Mutations in an antibody Fv against ribosomal protein uL18

The target was uL18, a protein of the large ribosomal subunit, and the binder was an antibody Fv. Nothing was measured experimentally: all structures and outcomes below are computational predictions.

Target sequence: MKSNDIKKKRRLRRKLSVRKEISGTPDKPRMTVTKSLKHIYAQIIDDEQGKTLAFASTLNKDVAEKVTPKTKKIEKSKLVGAAIAKAAIEKNIKKVAFDRNGYLYHGRIKALADAARENGLEF

Starting Fv: VH: QVQLVQSGAEVKKPGASVKVSCKAFGYNIMIGLLHWVRQAPGQGLEWVGWIMPAFGYTNYAQKFQGRVTMTRDTSISTAYMELSRLRSDDTAVYYCARNRKEGNSLGIWGQGTMVTVSS VL: DIQMTQSPSSVSASVGDRVTIACRASESIDNKLNWYQQRPGKAPQLLIYAADNLESGVPSRFSGSGSGTDFTLTINSLQPEDFATYYCQQGDPNALTFGGGTKLEIK

Predicted complex (target, then binder):
Amino acid sequence: MKSNDIKKKRRLRRKLSVRKEISGTPDKPRMTVTKSLKHIYAQIIDDEQGKTLAFASTLNKDVAEKVTPKTKKIEKSKLVGAAIAKAAIEKNIKKVAFDRNGYLYHGRIKALADAARENGLEF
Amino acid sequence: QVQLVQSGAEVKKPGASVKVSCKAFGYNIMIGLLHWVRQAPGQGLEWVGWIMPAFGYTNYAQKFQGRVTMTRDTSISTAYMELSRLRSDDTAVYYCARNRKEGNSLGIWGQGTMVTVSS
Amino acid sequence: DIQMTQSPSSVSASVGDRVTIACRASESIDNKLNWYQQRPGKAPQLLIYAADNLESGVPSRFSGSGSGTDFTLTINSLQPEDFATYYCQQGDPNALTFGGGTKLEIK
């Protein structure tokens, strides 16, 4: 199997695996991430009620006021990770099912996730 | 390498306050929770609380509510724990420790600060 | 708060022995159980995180197992440097709690 075929198969497997596990429950709601060129967003969703339980992004005031002109995108992602963890803890949400939304687990997505875990959120 | 270096030993009288510092080297102190844990001589480990340095958000064990204040100065990568109205049973080694990515494990510990409260 | 019951409180063993240390939580903590080693006069050091993950630099003779409420730390083929006190800790961010400790002594 050629190297390109192996990489393609691995990516597809990751996307299918993530989708299999994306349904949240009331005691383990789904945390999903979305990113654009300038911003990153996280929310925690109760899929049974169709309700957003917590939200954080680079646009939120508490994150934006911590950003300077020198702040790298990776560091902004870590701030959003800390912010979603804070919002979750305030609502007594301790664990989530992490939905990478088809993104690979590296770069800004990994930075957000690692920071959320380092700030107390389990997944 | 990643390291937490704490301020030196303190001797205090009952009723006084103590402020212990914890300086981070080799990482950005704002990344995750920083815990404070104490250990009285010959005793086990007791969690005091944590600070989330990114936002200054704190969470204290119920036993210490009203007597402990945790702060940080991100510009010098330093966190602080202040304990007021000291009693003899506050005599302990006080550790700062960094939250790890999984299990809320404490992966990096400071060397400890002995606080002695004697009348 | 979640109470952690650690047993035994002390154990005597010889170099080369296999030792197990138990930790029980008062309610389910899933896999949020961590193990520490503390040598006299030193800060604790993380051994095992999230029930069964070996921290970097920790010898493979250490292992953890369990989930829910019942957890074990196993040390295979004890070495002289393993004689220390061991603590479990549950990771609820609202109130972390530690087990009472297990002192491992030379027989």

The site comprised helical residues within D62–K66, K78–E90 and K110–N119, together with the loop residues N92, K94, K95, G120 and E122. It was rich in charged side chains, with nonpolar surface at L79, A82, A83, A85 and I89. Numbering is sequential along each chain. Binder residues are marked heavy or light, and unmarked residues belong to the target. Each variant was made from, and compared with, the best design so far, called the reference.

1. Heavy L33I and heavy R98Y were introduced into the starting Fv. The leucine had lain against N119 and shared a backbone hydrogen bond with E118, while the arginine had formed a salt bridge with E118. Predicted binding was far weaker. The variant could not be placed reliably on the target, so its contacts were unknown. Removing the charge partner of E118 or reshaping the side chain beside N119 could have been responsible.

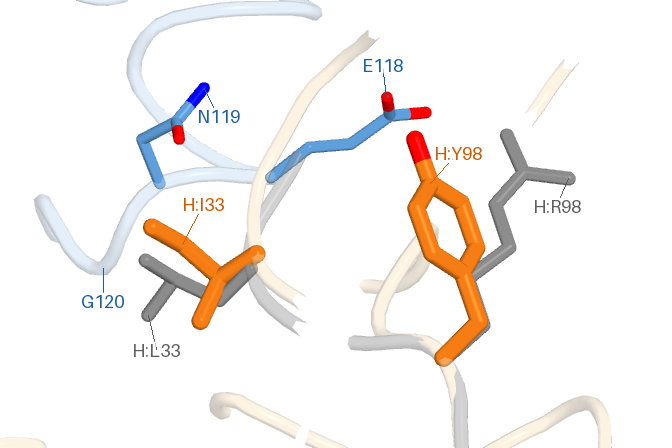
Heavy L33I and heavy R98Y overlaid on the reference pose near E118, N119 and G120, with old side chains gray, new ones orange and target residues blue. Only one of the repeated predictions is pictured each time, with dashes for its possible hydrogen bonds; the description keeps to bonds found in a majority of the models.

2. Heavy I31L and heavy G32A altered adjacent CDR-H1 positions. The isoleucine had hydrogen-bonded to N119 through its backbone, and the glycine had only grazed E118 and N119. The pair was predicted to improve binding, and this variant became the reference. The leucine kept the backbone bond, and the alanine now rested against E118. Its methyl group may have filled a small gap, although neither mutation was tested alone.

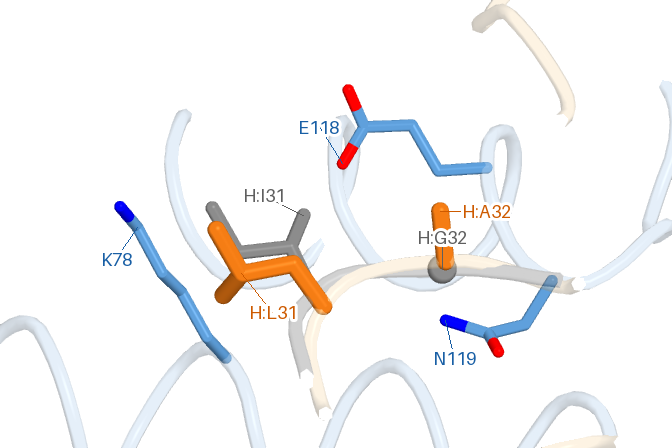
Heavy I31L and heavy G32A beside K78, E118 and N119.

3. Heavy A54D replaced a CDR-H2 alanine whose backbone had hydrogen-bonded to K66. The variant was predicted to bind far worse and was set aside. No dependable model of the complex emerged. Although a nearby lysine might seem to invite an acid, the carboxylate may have been too large or too costly to desolvate near L79 and A82.

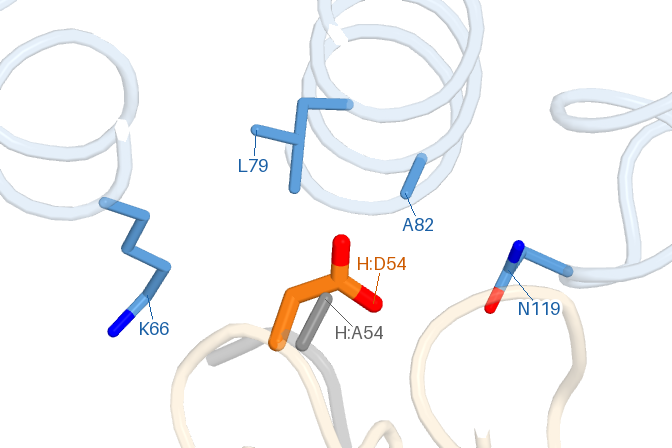
Heavy A54D overlaid on the reference pose near K66, L79, A82 and N119.

4. Heavy R98G was combined with light P93L. The arginine had paired with E118, and the CDR-L3 proline had leaned on K94. Together the mutations were predicted to impair binding, and the reference stood. The glycine made no consistent contact, while the leucine met G120. Elsewhere, heavy Y57 gained contact with I89, but light D92 lost its packing against K94, and the hydrogen bonds from heavy N104 to G120 and light N94 to N92 disappeared. Loss of the E118 salt bridge was a plausible cause, though the leucine may have contributed.

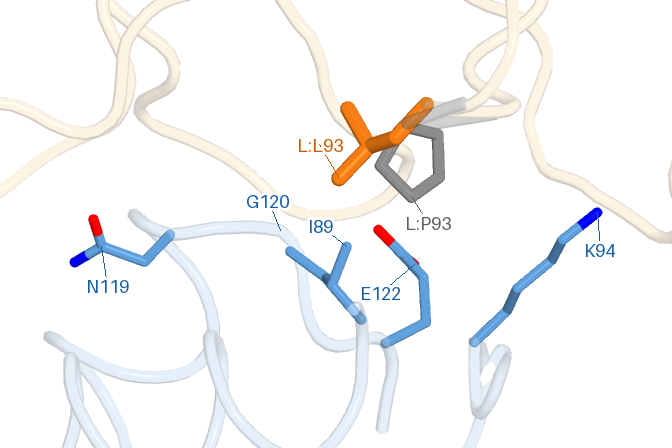
Light P93L among I89, K94, N119, G120 and E122.

5. Heavy F55N and heavy Y57P replaced two aromatic residues in CDR-H2. The phenylalanine had covered D62, K66, A82, A83 and K86, and the tyrosine had lain along K86 and E90. Predicted binding was much weaker, so neither mutation was kept. The binding orientation became uncertain. Asparagine probably could not replace the ring's broad nonpolar surface, and proline may also have distorted the backbone.

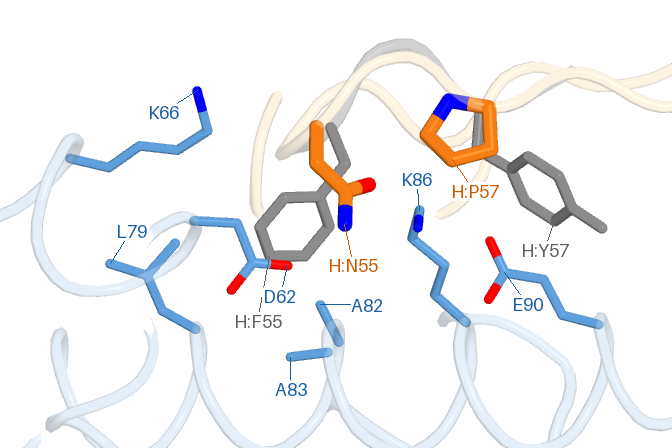
Heavy F55N and heavy Y57P overlaid on the reference pose near D62, K66, A82, A83, K86 and E90.

6. Heavy N28F was paired with heavy R100G. The CDR-H1 asparagine had made no lasting target contact, and the CDR-H3 arginine had merely brushed R117 and E118. This variant was predicted to bind better and became the reference. The phenylalanine likewise found no steady partner, the glycine remained marginal, and heavy K101 lost its packing against R117. The contacts did not explain the gain.

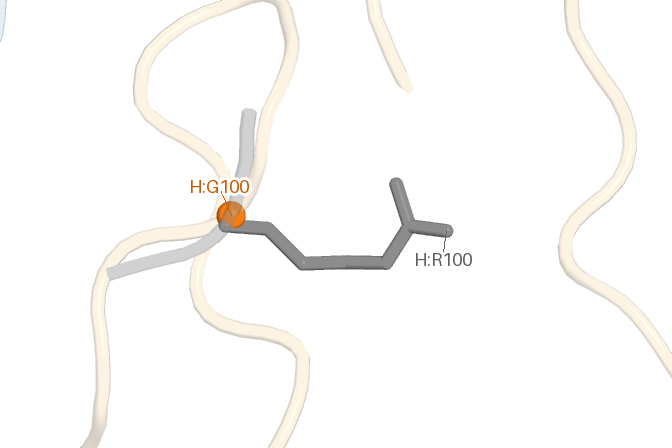
Heavy R100G, with no target residue near enough to be drawn.

7. Light P93V was made alone, replacing the proline that had rested on K94. Predicted binding was stronger, and the valine was carried into the reference. It retained K94 and also reached I89 and G120. A compact, branched hydrophobic side chain apparently suited this junction of helix and loops, although releasing the proline's backbone constraint could also have helped.

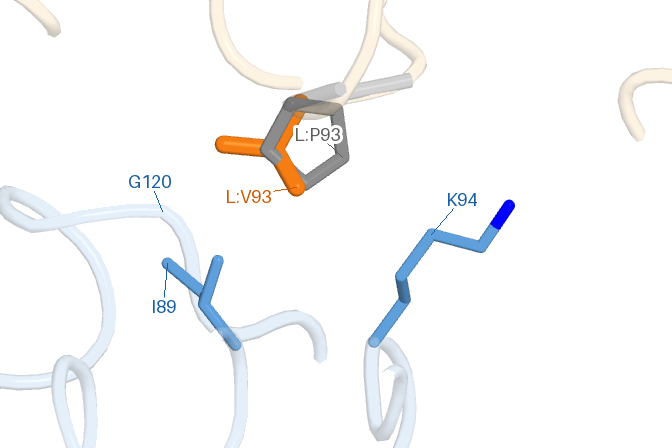
Light P93V beside I89, K94 and G120.

8. Heavy N99D changed a CDR-H3 asparagine that had packed against E118 and hydrogen-bonded to its backbone. The mutation was predicted to impair binding severely and was not kept. No trustworthy placement was obtained. Aspartate has nearly the shape of asparagine, but its side chain cannot donate a hydrogen bond to a backbone carbonyl. That loss, along with a negative charge beside E118, was the likely explanation.

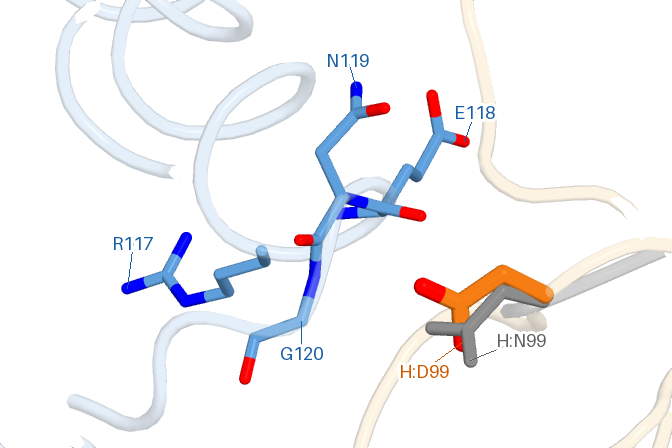
Heavy N99D overlaid on the reference pose near R117, E118, N119 and G120.

9. Heavy Y57F removed the hydroxyl from the tyrosine lying along K86 and E90. Predicted binding was essentially unchanged, and the reference was retained. The phenylalanine preserved both contacts and added I89, suggesting that the hydroxyl contributed little.

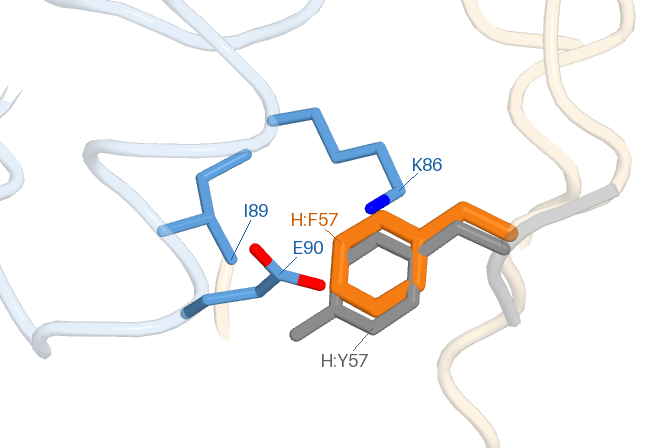
Heavy Y57F beside K86, I89 and E90.

10. Heavy Y57Q exchanged the same tyrosine, in contact with K86 and E90, for a flexible polar residue. The variant was predicted to bind about as well as the reference, which stayed in place. The glutamine held on to K86 but not E90. Neither the ring nor its contact with E90 therefore appeared essential.

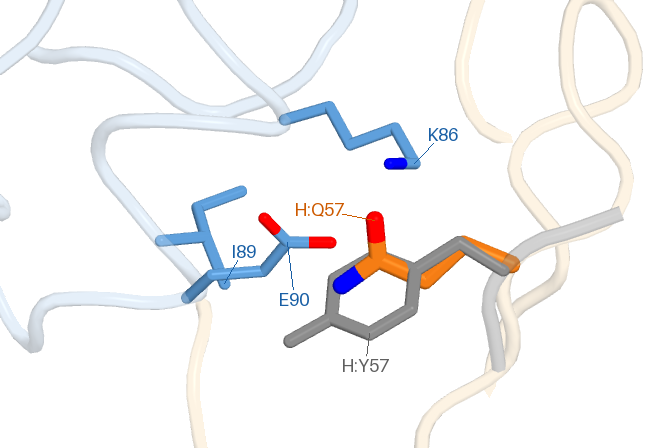
Heavy Y57Q beside K86, I89 and E90.

11. Heavy L33F and light D92E enlarged a side chain in each chain. The leucine had touched N119 and bonded to the E118 backbone, and the aspartate had formed a salt bridge with K94. The variant was predicted to bind far worse and was dropped. The phenylalanine kept the leucine's contacts and added I89 and G120, whereas the glutamate switched to K95 and approached the like-charged E122. Heavy F28 gained contact with E75, but heavy N104 lost its hold on G120, and light D30 lost its salt bridge with K95. Crowding by the ring or disrupted charge pairing may have outweighed the added contacts.

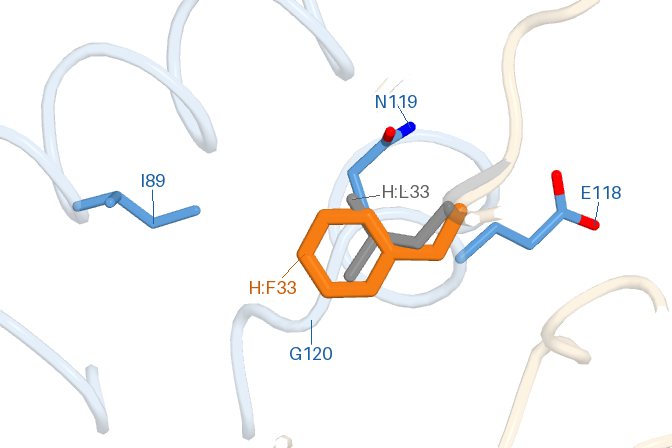
Heavy L33F among I89, E118, N119 and G120.

12. Heavy F55N was combined with heavy N99R. The phenylalanine had spanned D62, K66, A82, A83 and K86, and the asparagine had sat against E118, bonded to its backbone. Predicted binding was far weaker, leaving the reference unchanged. The complex was too uncertain for contacts to be assigned. Lost aromatic packing and a long arginine in the space of a short amide were both plausible causes, and could not be separated.

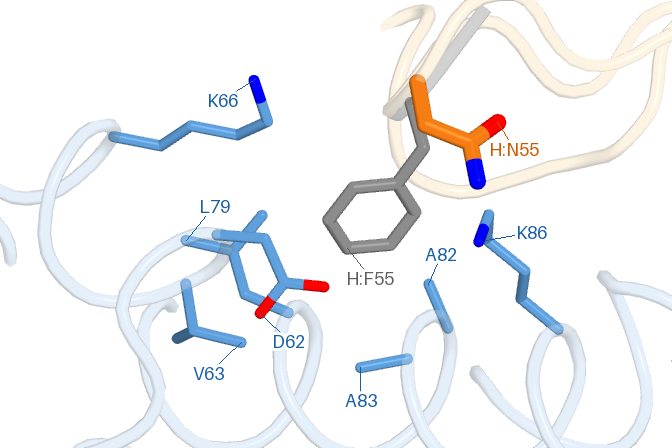
Heavy F55N overlaid on the reference pose near D62, V63, K66, L79, A82, A83 and K86.

13. Heavy G100R restored the earlier arginine, alongside heavy K101T. The glycine had skimmed R117 and E118. The lysine had packed against D114 and E118 and formed a salt bridge with D114, while lying near the like-charged K110. The mutations were predicted to impair binding and were not retained. The arginine again made only glancing contact, and the threonine touched D114, R117 and E118 without a salt bridge. The lost charge pair may have mattered, although a preference for glycine at heavy position 100 would also fit both this result and variant 6.

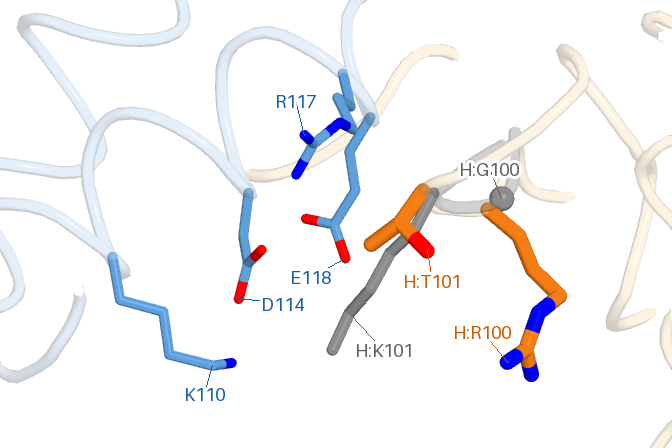
Heavy G100R and heavy K101T near K110, D114, R117 and E118.

14. Heavy L33T and heavy M52T placed threonines at two positions that had contacted N119. The leucine had also bonded to the E118 backbone, and the methionine had reached K86. Binding was predicted to be much weaker, and the reference stood. The Fv adopted no well-defined position on the target. The shorter, more polar side chains probably left the surface around N119 poorly packed, though the share of each was unknown.

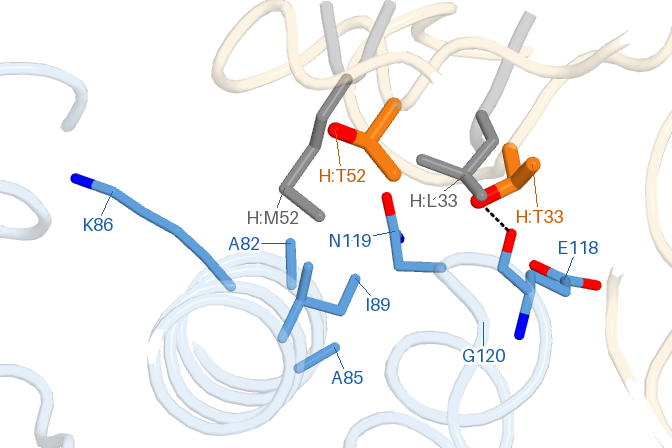
Heavy L33T and heavy M52T overlaid on the reference pose near A82, A85, K86, I89, E118 and N119.

15. Heavy Y57L was paired with light V93I. The tyrosine had contacted K86 and E90, and the valine I89, K94 and G120. Predicted binding showed no clear change, so the reference was kept. The leucine only brushed K86, I89 and E90, the isoleucine packed against G120 alone, and heavy N104 lost both its hydrogen bond and its packing with G120. These contacts thus seemed dispensable in this setting. The β-branched shape shared by valine and isoleucine may have mattered more than their exact partners.

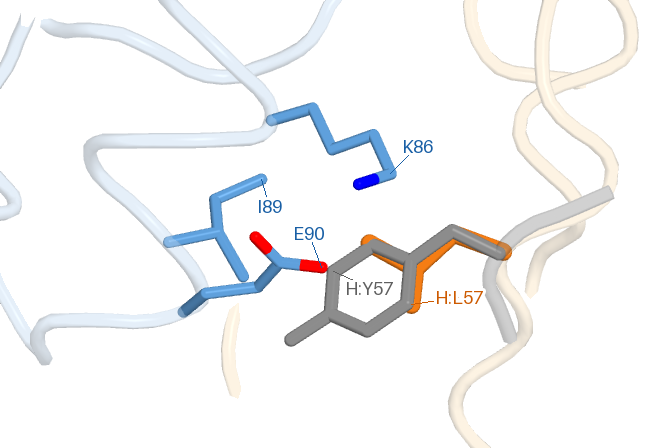
Heavy Y57L beside K86, I89 and E90.

16. Heavy N104R accompanied light V93P, a return to proline. The asparagine had rested on G120 and bonded to its backbone, and the valine had touched I89, K94 and G120. The variant was predicted to bind worse and was not kept. The arginine hydrogen-bonded to the backbones of K94 and G120 and formed a salt bridge with E122, while the proline contacted only K94. Given variant 7, losing the valine was the likely cost, and the arginine's own effect remained unresolved.

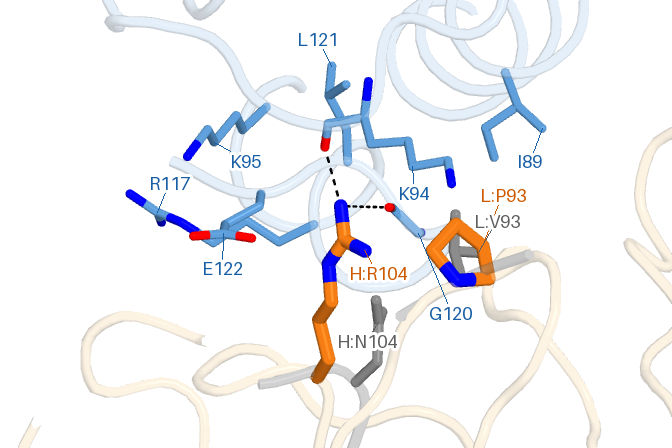
Heavy N104R and light V93P among I89, K94, K95, R117, G120 and E122.

The best design overall was variant 7, which carried heavy N28F, heavy I31L, heavy G32A, heavy R100G and light P93V. It was predicted to bind far better than the starting Fv, and its interface was modelled with confidence.

Final Fv: VH: QVQLVQSGAEVKKPGASVKVSCKAFGYFIMLALLHWVRQAPGQGLEWVGWIMPAFGYTNYAQKFQGRVTMTRDTSISTAYMELSRLRSDDTAVYYCARNGKEGNSLGIWGQGTMVTVSS VL: DIQMTQSPSSVSASVGDRVTIACRASESIDNKLNWYQQRPGKAPQLLIYAADNLESGVPSRFSGSGSGTDFTLTINSLQPEDFATYYCQQGDVNALTFGGGTKLEIK

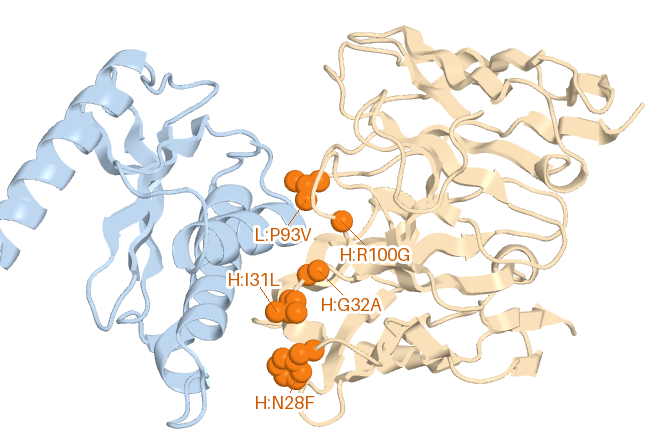
The whole final complex, with the target pale blue, the binder pale orange and side chains that differ from the start shown as orange spheres.

Taken together, the predictions favored a binder closely fitted around E118 and N119. The clearest preference there was for a neutral amide over an acid at heavy position 99. Paired mutations also supported leucine at heavy 33, arginine at heavy 98 and methionine at heavy 52, with phenylalanine at heavy 55 covering the neighboring helical surface. Around this core, the favored design matched charges, setting heavy K101 against D114 and light D92 against K94.

Valine at light 93 was the only individually isolated gain, and isoleucine appeared tolerated there. Heavy L31 with heavy A32, and heavy F28 with heavy G100, were favored as pairs. Heavy 57 accepted aromatic, aliphatic and polar side chains. The predictions argued against aspartate at heavy 54 or 99 and, less directly, against reshaping heavy 33, removing the ring at heavy 55, placing proline at heavy 57 or lengthening the acid at light 92. Additional contacts alone were no assurance of stronger predicted binding.